Antibody variants against a bacterial minor capsid protein

Target, the minor capsid protein: MNRNCRRKTEKVYVKVNSDFDATGYMQPRQITWGDGRTYPIEQVRDFRPANTIADMPGDCYTVMVKGQERHLFFERSDPRFPSRFGRWFVEVETK

Starting antibody Fv, numbered sequentially along each chain (H: heavy, L: light): VH: QVQLVQSGAEVKKPGASVKVSCKAFGYTFTDHYMHWVRQAPGQGLEWVGWIYPENGATRYAQKFQGRVTMTRDTSISTAYMELSRLRSDDTAVYYCARLDSYIINWWDSWGQGTMVTVSS VL: DIQMTQSPSSVSASVGDRVTIACQASQYIYNFLNWYQQRPGKAPQLLIYKIDDLASGVPSRFSGSGSGTDFTLTINSLQPEDFATYYCQQSFLAPLTFGGGTKLEIK

The two are predicted to dock like this:
């Protein structure tokens, strides 16, 4: 009924197949869930880079998956330790 | 309305194989994962694996790896599960099911179940 | 593998009673917890998903709660059609696993 209050969320890290184009843009293509099922990303509707001052947990991709709009985040790794570029996650509500 | 109709009961001897079919109605068969779940008499539910009918990709629970094969025929909207080298503890009702997933589906649909009895 | 432990394994209750069923996961499963109802001789049927969301057509006397590893199914004002076996199930990681079930019997 009343859904106006922000619910608490947690990060769930997921596998995302991605392409880099010639401009350096990272295009996410497919999510693989923990049970091995895959979900193609039909469209990226919006991209917002992370802001270290804002309470945003990473670069935010607004994507379409099976006709539903979802937020997919890319958390950049610490650049001083370049062995890993970053991690993809989705937010999951907690009760 | 979604409906899953399974093949009839089977009686097998140890060492044989069984192939259970599951025909789907009322939805686009290739758009949804199909799960197989079994239930021994008087026991709980046990996940066997899934198949994605569009491309035939599968995942099996480790205990069935090497003995189970899941296939489909998209032209007749039918999924199959074959279990080989049967033993008495494979006696169970085998269900096909479209099960809920956090990301995609909030519905389930189950077949009526297929009793497979393995006895000497 | 994620083990799902249900308790009690059975419960006797009367029409109109309030019944609670517990489910515990062997590791954190976030909100990827479902409940199924299985009536005698029938296939299971989804009752609740994401801990507390009722599946379509499920009466409001059913509710779910919990988080992380500890979850509860509650049936308020038990009805004759509620005598069945209930299973929790995690959908976080493969293999998908079910609790051992709780058989709800008429007293």
């Amino acid at each position: 009924m009343n859904r106006n209050c922000r619910r608490k969320t947690e990060k769930v890290y997921v596998k995302v197949n991605s392409d880099f184009d010639a401009t350096g843009y990272m295009q996410p293509r497919q999510i693989t869930w923990g049970d091995g099922r895959t979900y193609p990303i039909e469209q990226v509707r919006d991209f917002r880079p992370a802001n270290t001052i804002a309470d945003m947990p990473g670069d935010c991709y607004t994507v379409m998956v099976k006709g539903q709009e979802r937020h997919l985040f890319f958390e950049r790794s610490d650049p001083r330790f370049p062995s890993r570029f970053g991690r993809w996650f989705v937010e999951v509500e907690t009760k | 309305q979604v409906q899953l109709v399974q093949s009839g009961a089977e009686v097998k001897k140890p060492g044989a194989s069984v192939k259970v079919s599951c025909k789907a109605f009322g939805y686009t068969f290739t758009d949804h994962y199909m799960h197989w779940v079994r239930q021994a008499p008087g026991q709980g539910l046990e996940w066997v694996g899934w198949i994605y009918p569009e491309n035939g990709a599968t995942r099996y629970a480790q205990k069935f790896q090497g003995r189970v094969t899941m296939t489909r025929d998209t032209s007749i909207s039918t999924a199959y599960m074959e279990l080989s080298r049967l033993r008495s503890d494979d006696t169970a009702v085998y269900y096909c099911a479209r099960l809920d997933s956090y990301i995609i589906n909030w519905w389930d649909s189950w077949g009526q179940g297929t009793m497979v009895t393995v006895s000497s | 593998d994620i083990q799902m432990t249900q308790s009690p394994s059975s419960v006797s209750a009367s029409v109109g009673d309030r019944v609670t069923i517990a489910c515990q996961a062997s590791q954190y499963i976030y909100n990827f917890l479902n409940w199924y109802q299985q009536r005698p001789g029938k296939a299971p049927q989804l009752l609740i998903y994401k801990i507390d969301d009722l599946a379509s057509g499920v009466p409001s006397r059913f509710s779910g709660s919990g988080s992380g590893t500890d979850f509860t199914l509650t049936i308020n004002s038990l009805q004759p059609e509620d005598f069945a076996t209930y299973y929790c199930q995690q959908s976080f990681l493969a293999p998908l696993t079910f609790g051992g079930g709780t058989k709800l019997e008429i007293k």

Every structure and outcome described here comes from computation, and none from a laboratory measurement.

1. Q: What happens on changing H:leucine 99 to aspartate?
A: The variant is predicted to bind more tightly and becomes the running best. H:Leu99, in CDR-H3, only grazes target Arg37, whereas H:Asp99 forms a salt bridge with it. Pairing opposite charges probably explains the gain. Nearby, H:Tyr102 also comes to rest against target Tyr39, Val65 and Arg70.

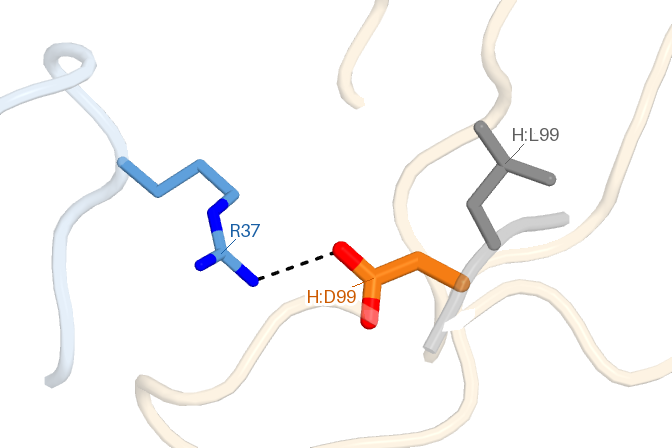
H:leucine 99 to aspartate beside target Arg37, with the old side chain gray, the new one orange and the target blue. Each close-up shows one of several predicted models, with close polar atoms joined by dashes; the discussion ignores those that don't recur across predictions.

2. Q: How does H:tyrosine 102 to aspartate fare?
A: It brings a predicted gain and is carried forward. This CDR-H3 position gives up ring contacts with target Tyr39, Val65 and Arg70 for backbone hydrogen bonds to target Arg37 and Tyr39. H:Tyr33 now meets target Tyr39, while H:Ile103 loses its backbone bond to that residue and reaches target Arg70. L:Phe92 leaves target Trp33. A small acidic residue may let the loop settle better near the target's arginines.

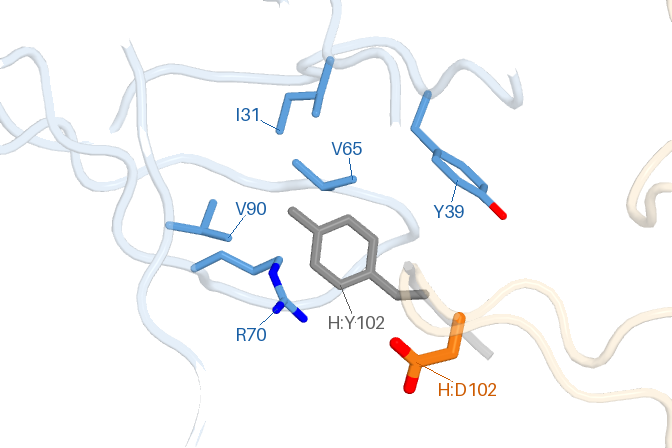
H:tyrosine 102 to aspartate, with target Ile31, Tyr39, Val65, Arg70 and Val90.

3. Q: What follows from combining H:tyrosine 33 to phenylalanine, L:tyrosine 28 to threonine and L:serine 91 to threonine?
A: A large predicted loss follows, so the running best stands. In CDR-H1, H:Phe33 still lies against target Arg37 and Tyr39 but lacks the hydroxyl that bonds to the backbone of target Thr38. In CDR-L1, L:Thr28 loses both packing and a hydrogen bond with target Glu10. Either residue at L:91 just brushes target Asp35. The missing hydrogen bonds are plausible causes, though their effects cannot be separated.

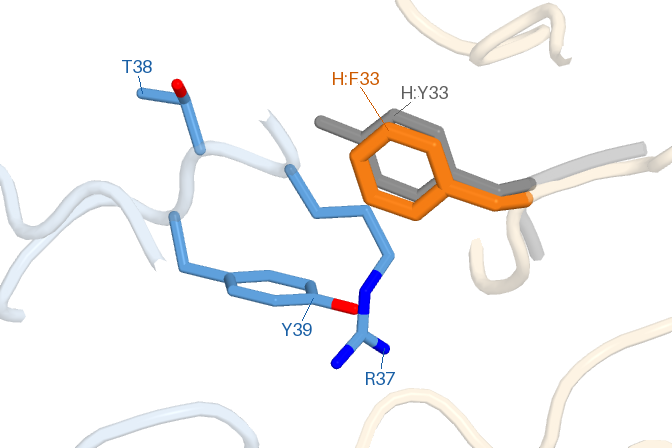
H:tyrosine 33 to phenylalanine, with target Arg37, Thr38 and Tyr39.

4. Q: What about H:tyrosine 33 to phenylalanine with H:arginine 59 to threonine and L:tyrosine 28 to glycine?
A: This variant is predicted to bind much more weakly and is set aside. The bond to target Thr38 and the contacts with target Glu10 disappear again. In CDR-H2, H:Arg59 lies along target Asp35 and bonds to its backbone, while the shorter threonine only skims target Gly36. Any of these losses could contribute.

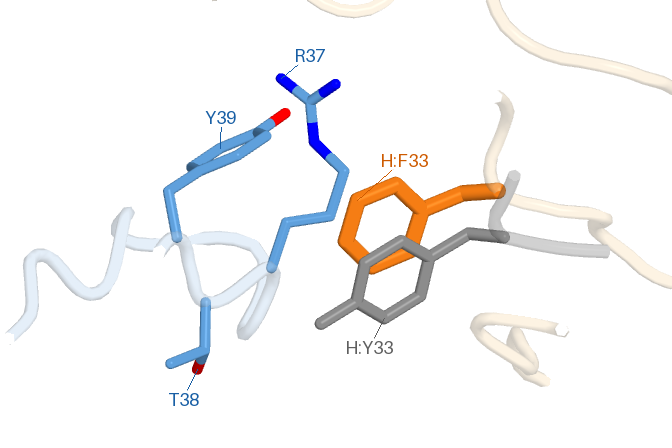
Target Arg37, Thr38 and Tyr39 around the substitution of H:tyrosine 33 to phenylalanine.

5. Q: What does H:tyrosine 52 to aspartate do?
A: It is predicted to be tolerated, leaving the running best unchanged. Neither residue at this CDR-H2 position makes lasting contact with the target. H:Ile103 parts from target Arg70 and L:Phe32 from target Trp33, at no evident cost.

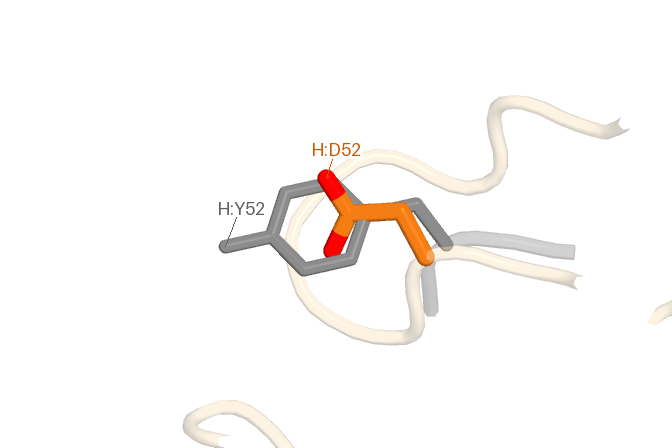
H:tyrosine 52 to aspartate, with no target residue close enough to draw.

6. Q: How does the design respond to H:alanine 57 to aspartate?
A: Predicted binding stays about the same, and the substitution is not kept. This CDR-H2 position has no stable target contact before or after, so the added charge apparently finds no partner.

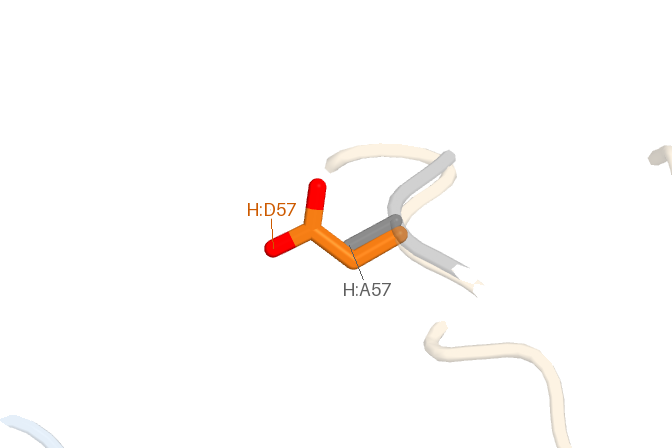
H:alanine 57 to aspartate, with no target residue within drawing range.

7. Q: What is the effect of H:asparagine 105 to tryptophan?
A: It is predicted to be damaging, so asparagine stays. H:Asn105, in CDR-H3, hydrogen-bonds to target Asp35 and touches target Arg37. Tryptophan contacts target Trp33, Arg37 and Tyr39, and bonds to Tyr39 instead. Meanwhile H:Asp102 and H:Ile103 lose their backbone bonds to target Arg37, and H:Ile103 leaves target Trp33. The bulky ring seems to make its contacts at its neighbors' expense.

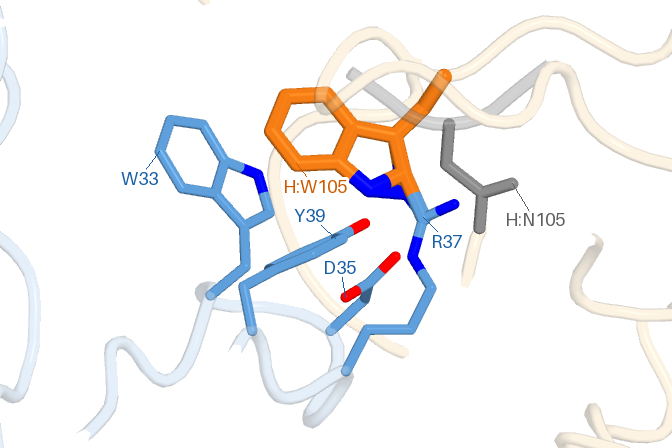
H:asparagine 105 to tryptophan, with target Trp33, Asp35, Arg37 and Tyr39.

8. Q: What comes of H:glutamate 54 to aspartate?
A: There is no clear predicted change, and the running best stands. The substitution shortens a CDR-H2 side chain while preserving its charge, and neither version engages the target steadily. A new contact between H:Ile103 and target Val65 brings no apparent benefit.

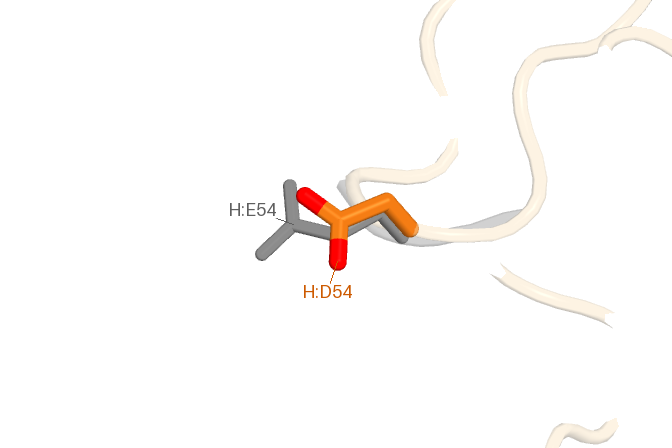
H:glutamate 54 to aspartate, with no target residue near enough to show.

9. Q: How do H:arginine 59 to lysine, L:leucine 93 to phenylalanine and L:alanine 94 to isoleucine fare together?
A: They give a predicted loss and are dropped. Lysine keeps the positive charge but not the bond to the backbone of target Asp35. In CDR-L3, L:Phe93 loses touch with target Gly34, and L:Ile94 stays against target Asp35 but loses the backbone bond to Gly34. H:Asp102 also loses its bond to target Arg37. The fit around this target loop may suffer, despite new contacts from L:Phe92 to target Val12 and Trp33.

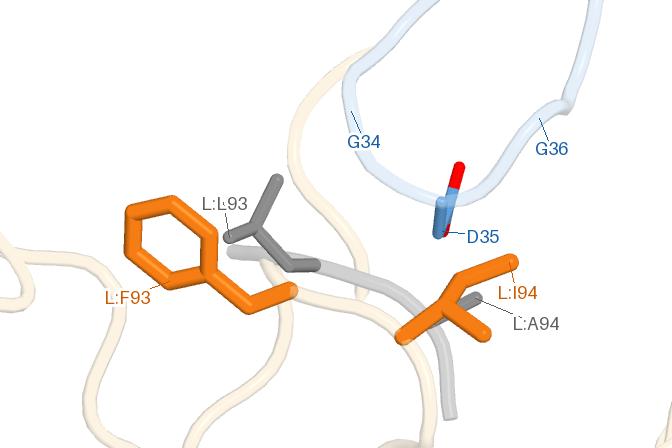
L:alanine 94 to isoleucine and L:leucine 93 to phenylalanine, with target Gly34, Asp35 and Gly36.

10. Q: What happens with H:tyrosine 33 to phenylalanine, L:tyrosine 30 to leucine and L:alanine 94 to leucine?
A: The combination is predicted to be very damaging and is not kept. The variant cannot be placed reliably on the target, so its contacts are unknown. In the running best, H:Tyr33 bonds to target Thr38, L:Tyr30 in CDR-L1 covers target Glu10, Val12 and Val92, and L:Ala94 meets target Gly34 and Asp35. Disturbing these sites together may leave too little to anchor the antibody.

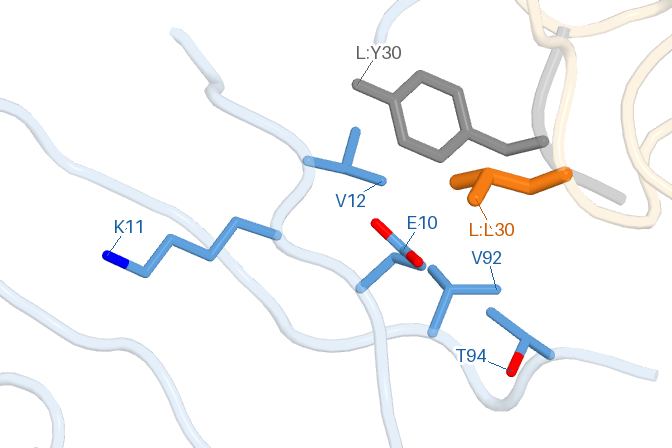
L:tyrosine 30 to leucine, with target Glu10, Lys11, Val12, Val92 and Thr94.

11. Q: What results from H:tryptophan 50 to glutamate, L:tyrosine 28 to histidine and L:phenylalanine 32 to tyrosine?
A: The variant is predicted to bind more weakly, and the running best holds. In CDR-H2, H:Glu50 gains a salt bridge to target Arg37 but gives up tryptophan's contact with target Gly36 and its bond to the backbone of target Asp35. L:His28 keeps the hydrogen bond to target Glu10 without the packing, and L:Tyr32 preserves contact with target Trp33 and Val92. Backbone bonds from H:Asp31 to target Lys66, and from H:Asp102 and H:Ile103 to target Arg37, vanish. The new charge pair apparently cannot offset these losses.

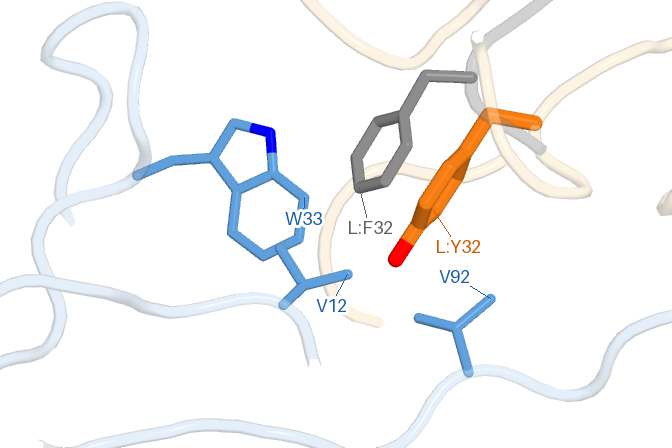
L:phenylalanine 32 to tyrosine, with target Val12, Trp33 and Val92.

12. Q: What about H:tyrosine 52 to aspartate, H:serine 101 to aspartate and H:isoleucine 104 to threonine?
A: The set is predicted to be advantageous, and all three enter the running best. In CDR-H3, H:Ser101 hardly reaches target Tyr39 and Lys66, whereas H:Asp101 sits against both and hydrogen-bonds to Tyr39. Position H:52 still lacks a steady contact, and H:104 still only grazes target Arg37. Elsewhere, H:Asp99 adds packing against target Arg37 and L:Asp53 gains a salt bridge to target Lys95. H:Asp101 is a plausible contributor, especially as H:Asp52 alone is neutral in round 5, but no variant isolates it.

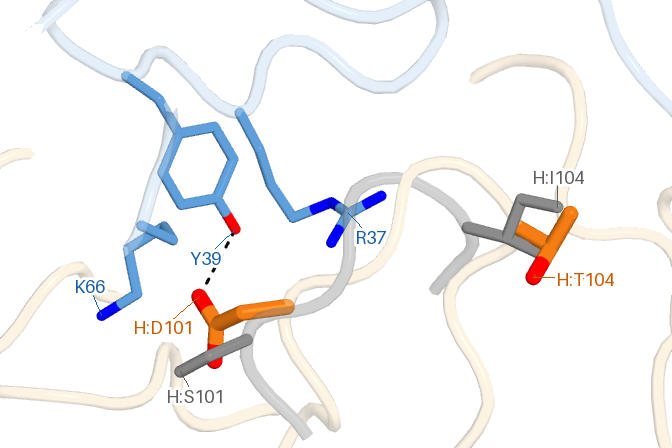
H:serine 101 to aspartate and H:isoleucine 104 to threonine, with target Arg37, Tyr39 and Lys66.

13. Q: What does H:aspartate 31 to glutamine do?
A: Predicted binding is essentially unchanged, so aspartate remains. Both residues at this CDR-H1 position make a backbone hydrogen bond to target Lys66, which probably depends little on the side chain's charge.

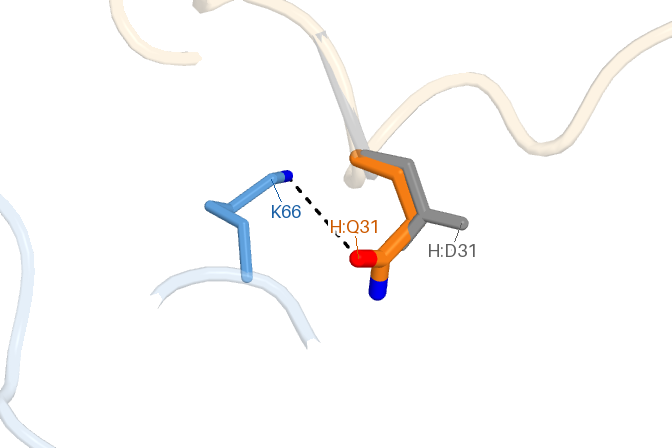
H:aspartate 31 to glutamine, with target Lys66.

14. Q: How does the design respond to H:aspartate 99 to tyrosine, H:aspartate 101 to isoleucine and L:alanine 94 to tyrosine?
A: It is predicted to bind far more weakly, and none of these is kept. No dependable model of the complex emerges, so any explanation rests on the old contacts. Tyrosine cannot reproduce the salt bridge to target Arg37, isoleucine's side chain cannot hydrogen-bond to target Tyr39, and a large ring at L:94 might crowd target Asp35.

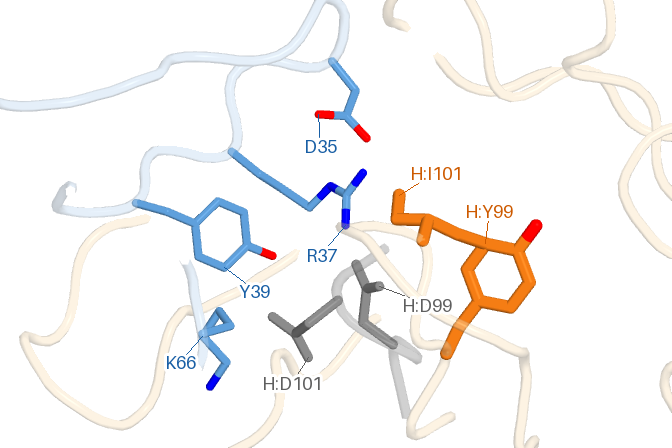
H:aspartate 101 to isoleucine and H:aspartate 99 to tyrosine, overlaid on the earlier design's pose, with target Asp35, Arg37, Tyr39 and Lys66.

15. Q: What follows from H:tyrosine 33 to valine, H:aspartate 101 to serine and L:leucine 96 to phenylalanine?
A: The predicted loss is large, leaving the running best in place. H:Val33 touches target Arg37 but no longer Thr38 or Tyr39, and H:Ser101 makes no lasting contact. The backbone bonds from CDR-H3 to target Arg37 also go. Gains elsewhere, including closer contact between L:Phe96 in CDR-L3 and target Asp35, seem unable to compensate.

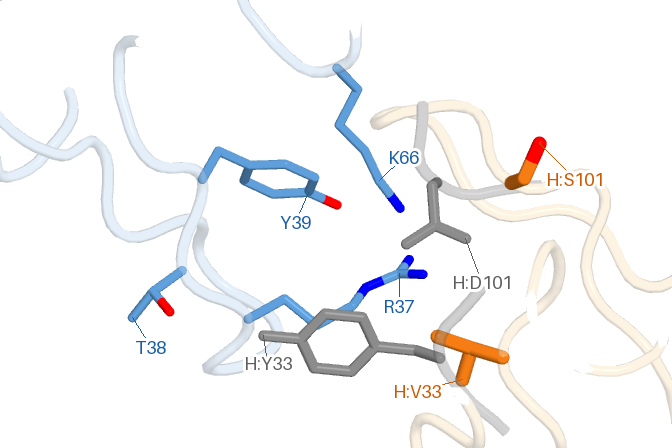
H:tyrosine 33 to valine and H:aspartate 101 to serine, with target Arg37, Thr38, Tyr39 and Lys66.

16. Q: What is the effect of H:tyrosine 33 to proline, H:aspartate 99 to glycine and L:leucine 93 to tyrosine?
A: Together they are predicted to be severely damaging and are discarded. H:Pro33 retains only the contact with target Arg37, H:Gly99 loses the salt bridge, and H:Asp101 lets go of target Tyr39. L:Tyr93 rests on target Gly34 as leucine does, so the heavy-chain substitutions are the likelier causes.

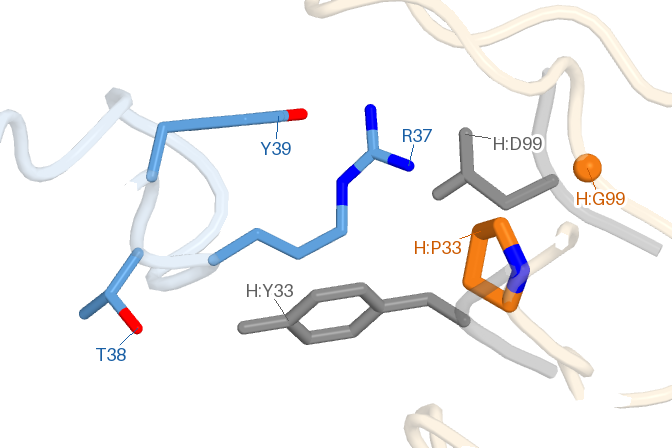
H:tyrosine 33 to proline and H:aspartate 99 to glycine, with target Arg37, Thr38 and Tyr39.

17. Q: How does L:leucine 93 to arginine fare?
A: It is predicted to be tolerated but is not adopted. Leucine's packing against target Gly34 gives way to glancing contact with target Gly34 and Asp35, without a salt bridge. That packing therefore appears to matter little.

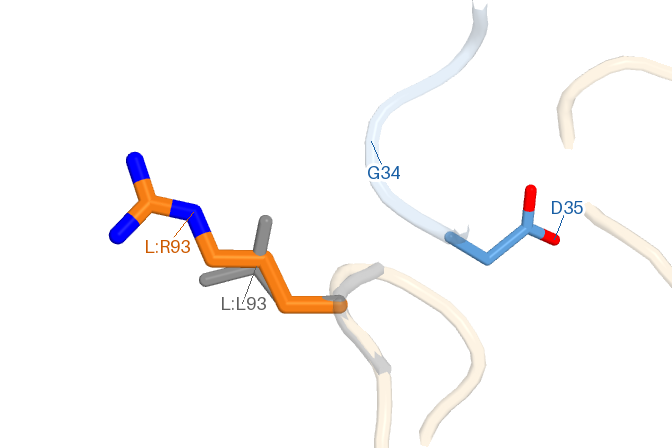
L:leucine 93 to arginine, with target Gly34 and Asp35.

18. Q: What happens on changing H:tyrosine 33 to isoleucine?
A: The variant is predicted to bind much more weakly, so tyrosine stays. Isoleucine keeps contact with target Arg37 but loses target Tyr39 and the bond to the Thr38 backbone. H:Asp99 stops packing against target Arg37, and H:Asp101 leaves target Tyr39, though it gains a salt bridge to target Lys66. As a lone substitution, this suggests that H:Tyr33 both grips the target strand and helps position CDR-H3.

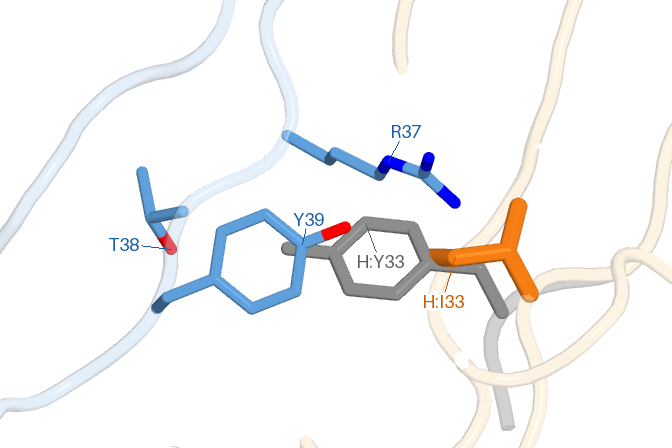
H:tyrosine 33 to isoleucine, with target Arg37, Thr38 and Tyr39.

The best design overall is the variant from round 12, which has a confidently modelled interface and is predicted to bind far more tightly than the start. It differs from the start by H:Asp52, H:Asp99, H:Asp101, H:Asp102 and H:Thr104.

Its sequence: VH: QVQLVQSGAEVKKPGASVKVSCKAFGYTFTDHYMHWVRQAPGQGLEWVGWIDPENGATRYAQKFQGRVTMTRDTSISTAYMELSRLRSDDTAVYYCARDDDDITNWWDSWGQGTMVTVSS VL: DIQMTQSPSSVSASVGDRVTIACQASQYIYNFLNWYQQRPGKAPQLLIYKIDDLASGVPSRFSGSGSGTDFTLTINSLQPEDFATYYCQQSFLAPLTFGGGTKLEIK

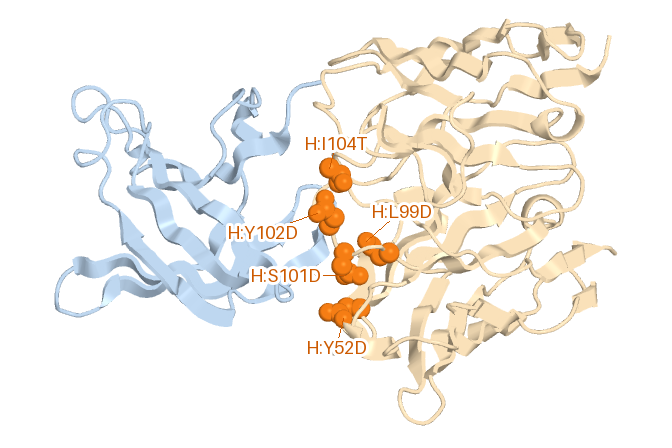
The whole final complex, with the target pale blue, the antibody pale orange and the side chains that differ from the start as orange spheres.

The predictions favor a binder that holds the target strand from Arg37 to Tyr39 with a tyrosine and a set of small acidic side chains. H:Tyr33 supplies a ring for target Arg37 and Tyr39 and a hydroxyl for the Thr38 backbone. Every variant lacking it shows a large predicted loss, although only isoleucine is tried alone. In CDR-H3 of the final model, H:Asp99 pairs with target Arg37 and H:Asp102 with target Arg70, and each aspartate is supported by a single substitution. H:Asp101 meets target Tyr39 and Lys66, with support only from combined changes.

Around this core, the predictions favor compact, polar H:Asn105 over tryptophan. With less certainty, they favor keeping H:Trp50, H:Arg59 and small L:Ala94 around target Asp35, and aromatic L:Tyr28 and L:Tyr30 by target Glu10. Acidic L:Asp52 and L:Asp53 pair with target Lys95, but neither is varied. Positions H:31, H:52, H:54, H:57 and L:93 tolerate the single substitutions tried.

The changes to avoid, on these predictions, are replacing H:Tyr33, stripping the CDR-H3 aspartates and adding bulk that disrupts that loop's backbone bonds to target Arg37. Negative charge appears to help where it fits against the target's basic residues, and brings no predicted gain where it has no partner.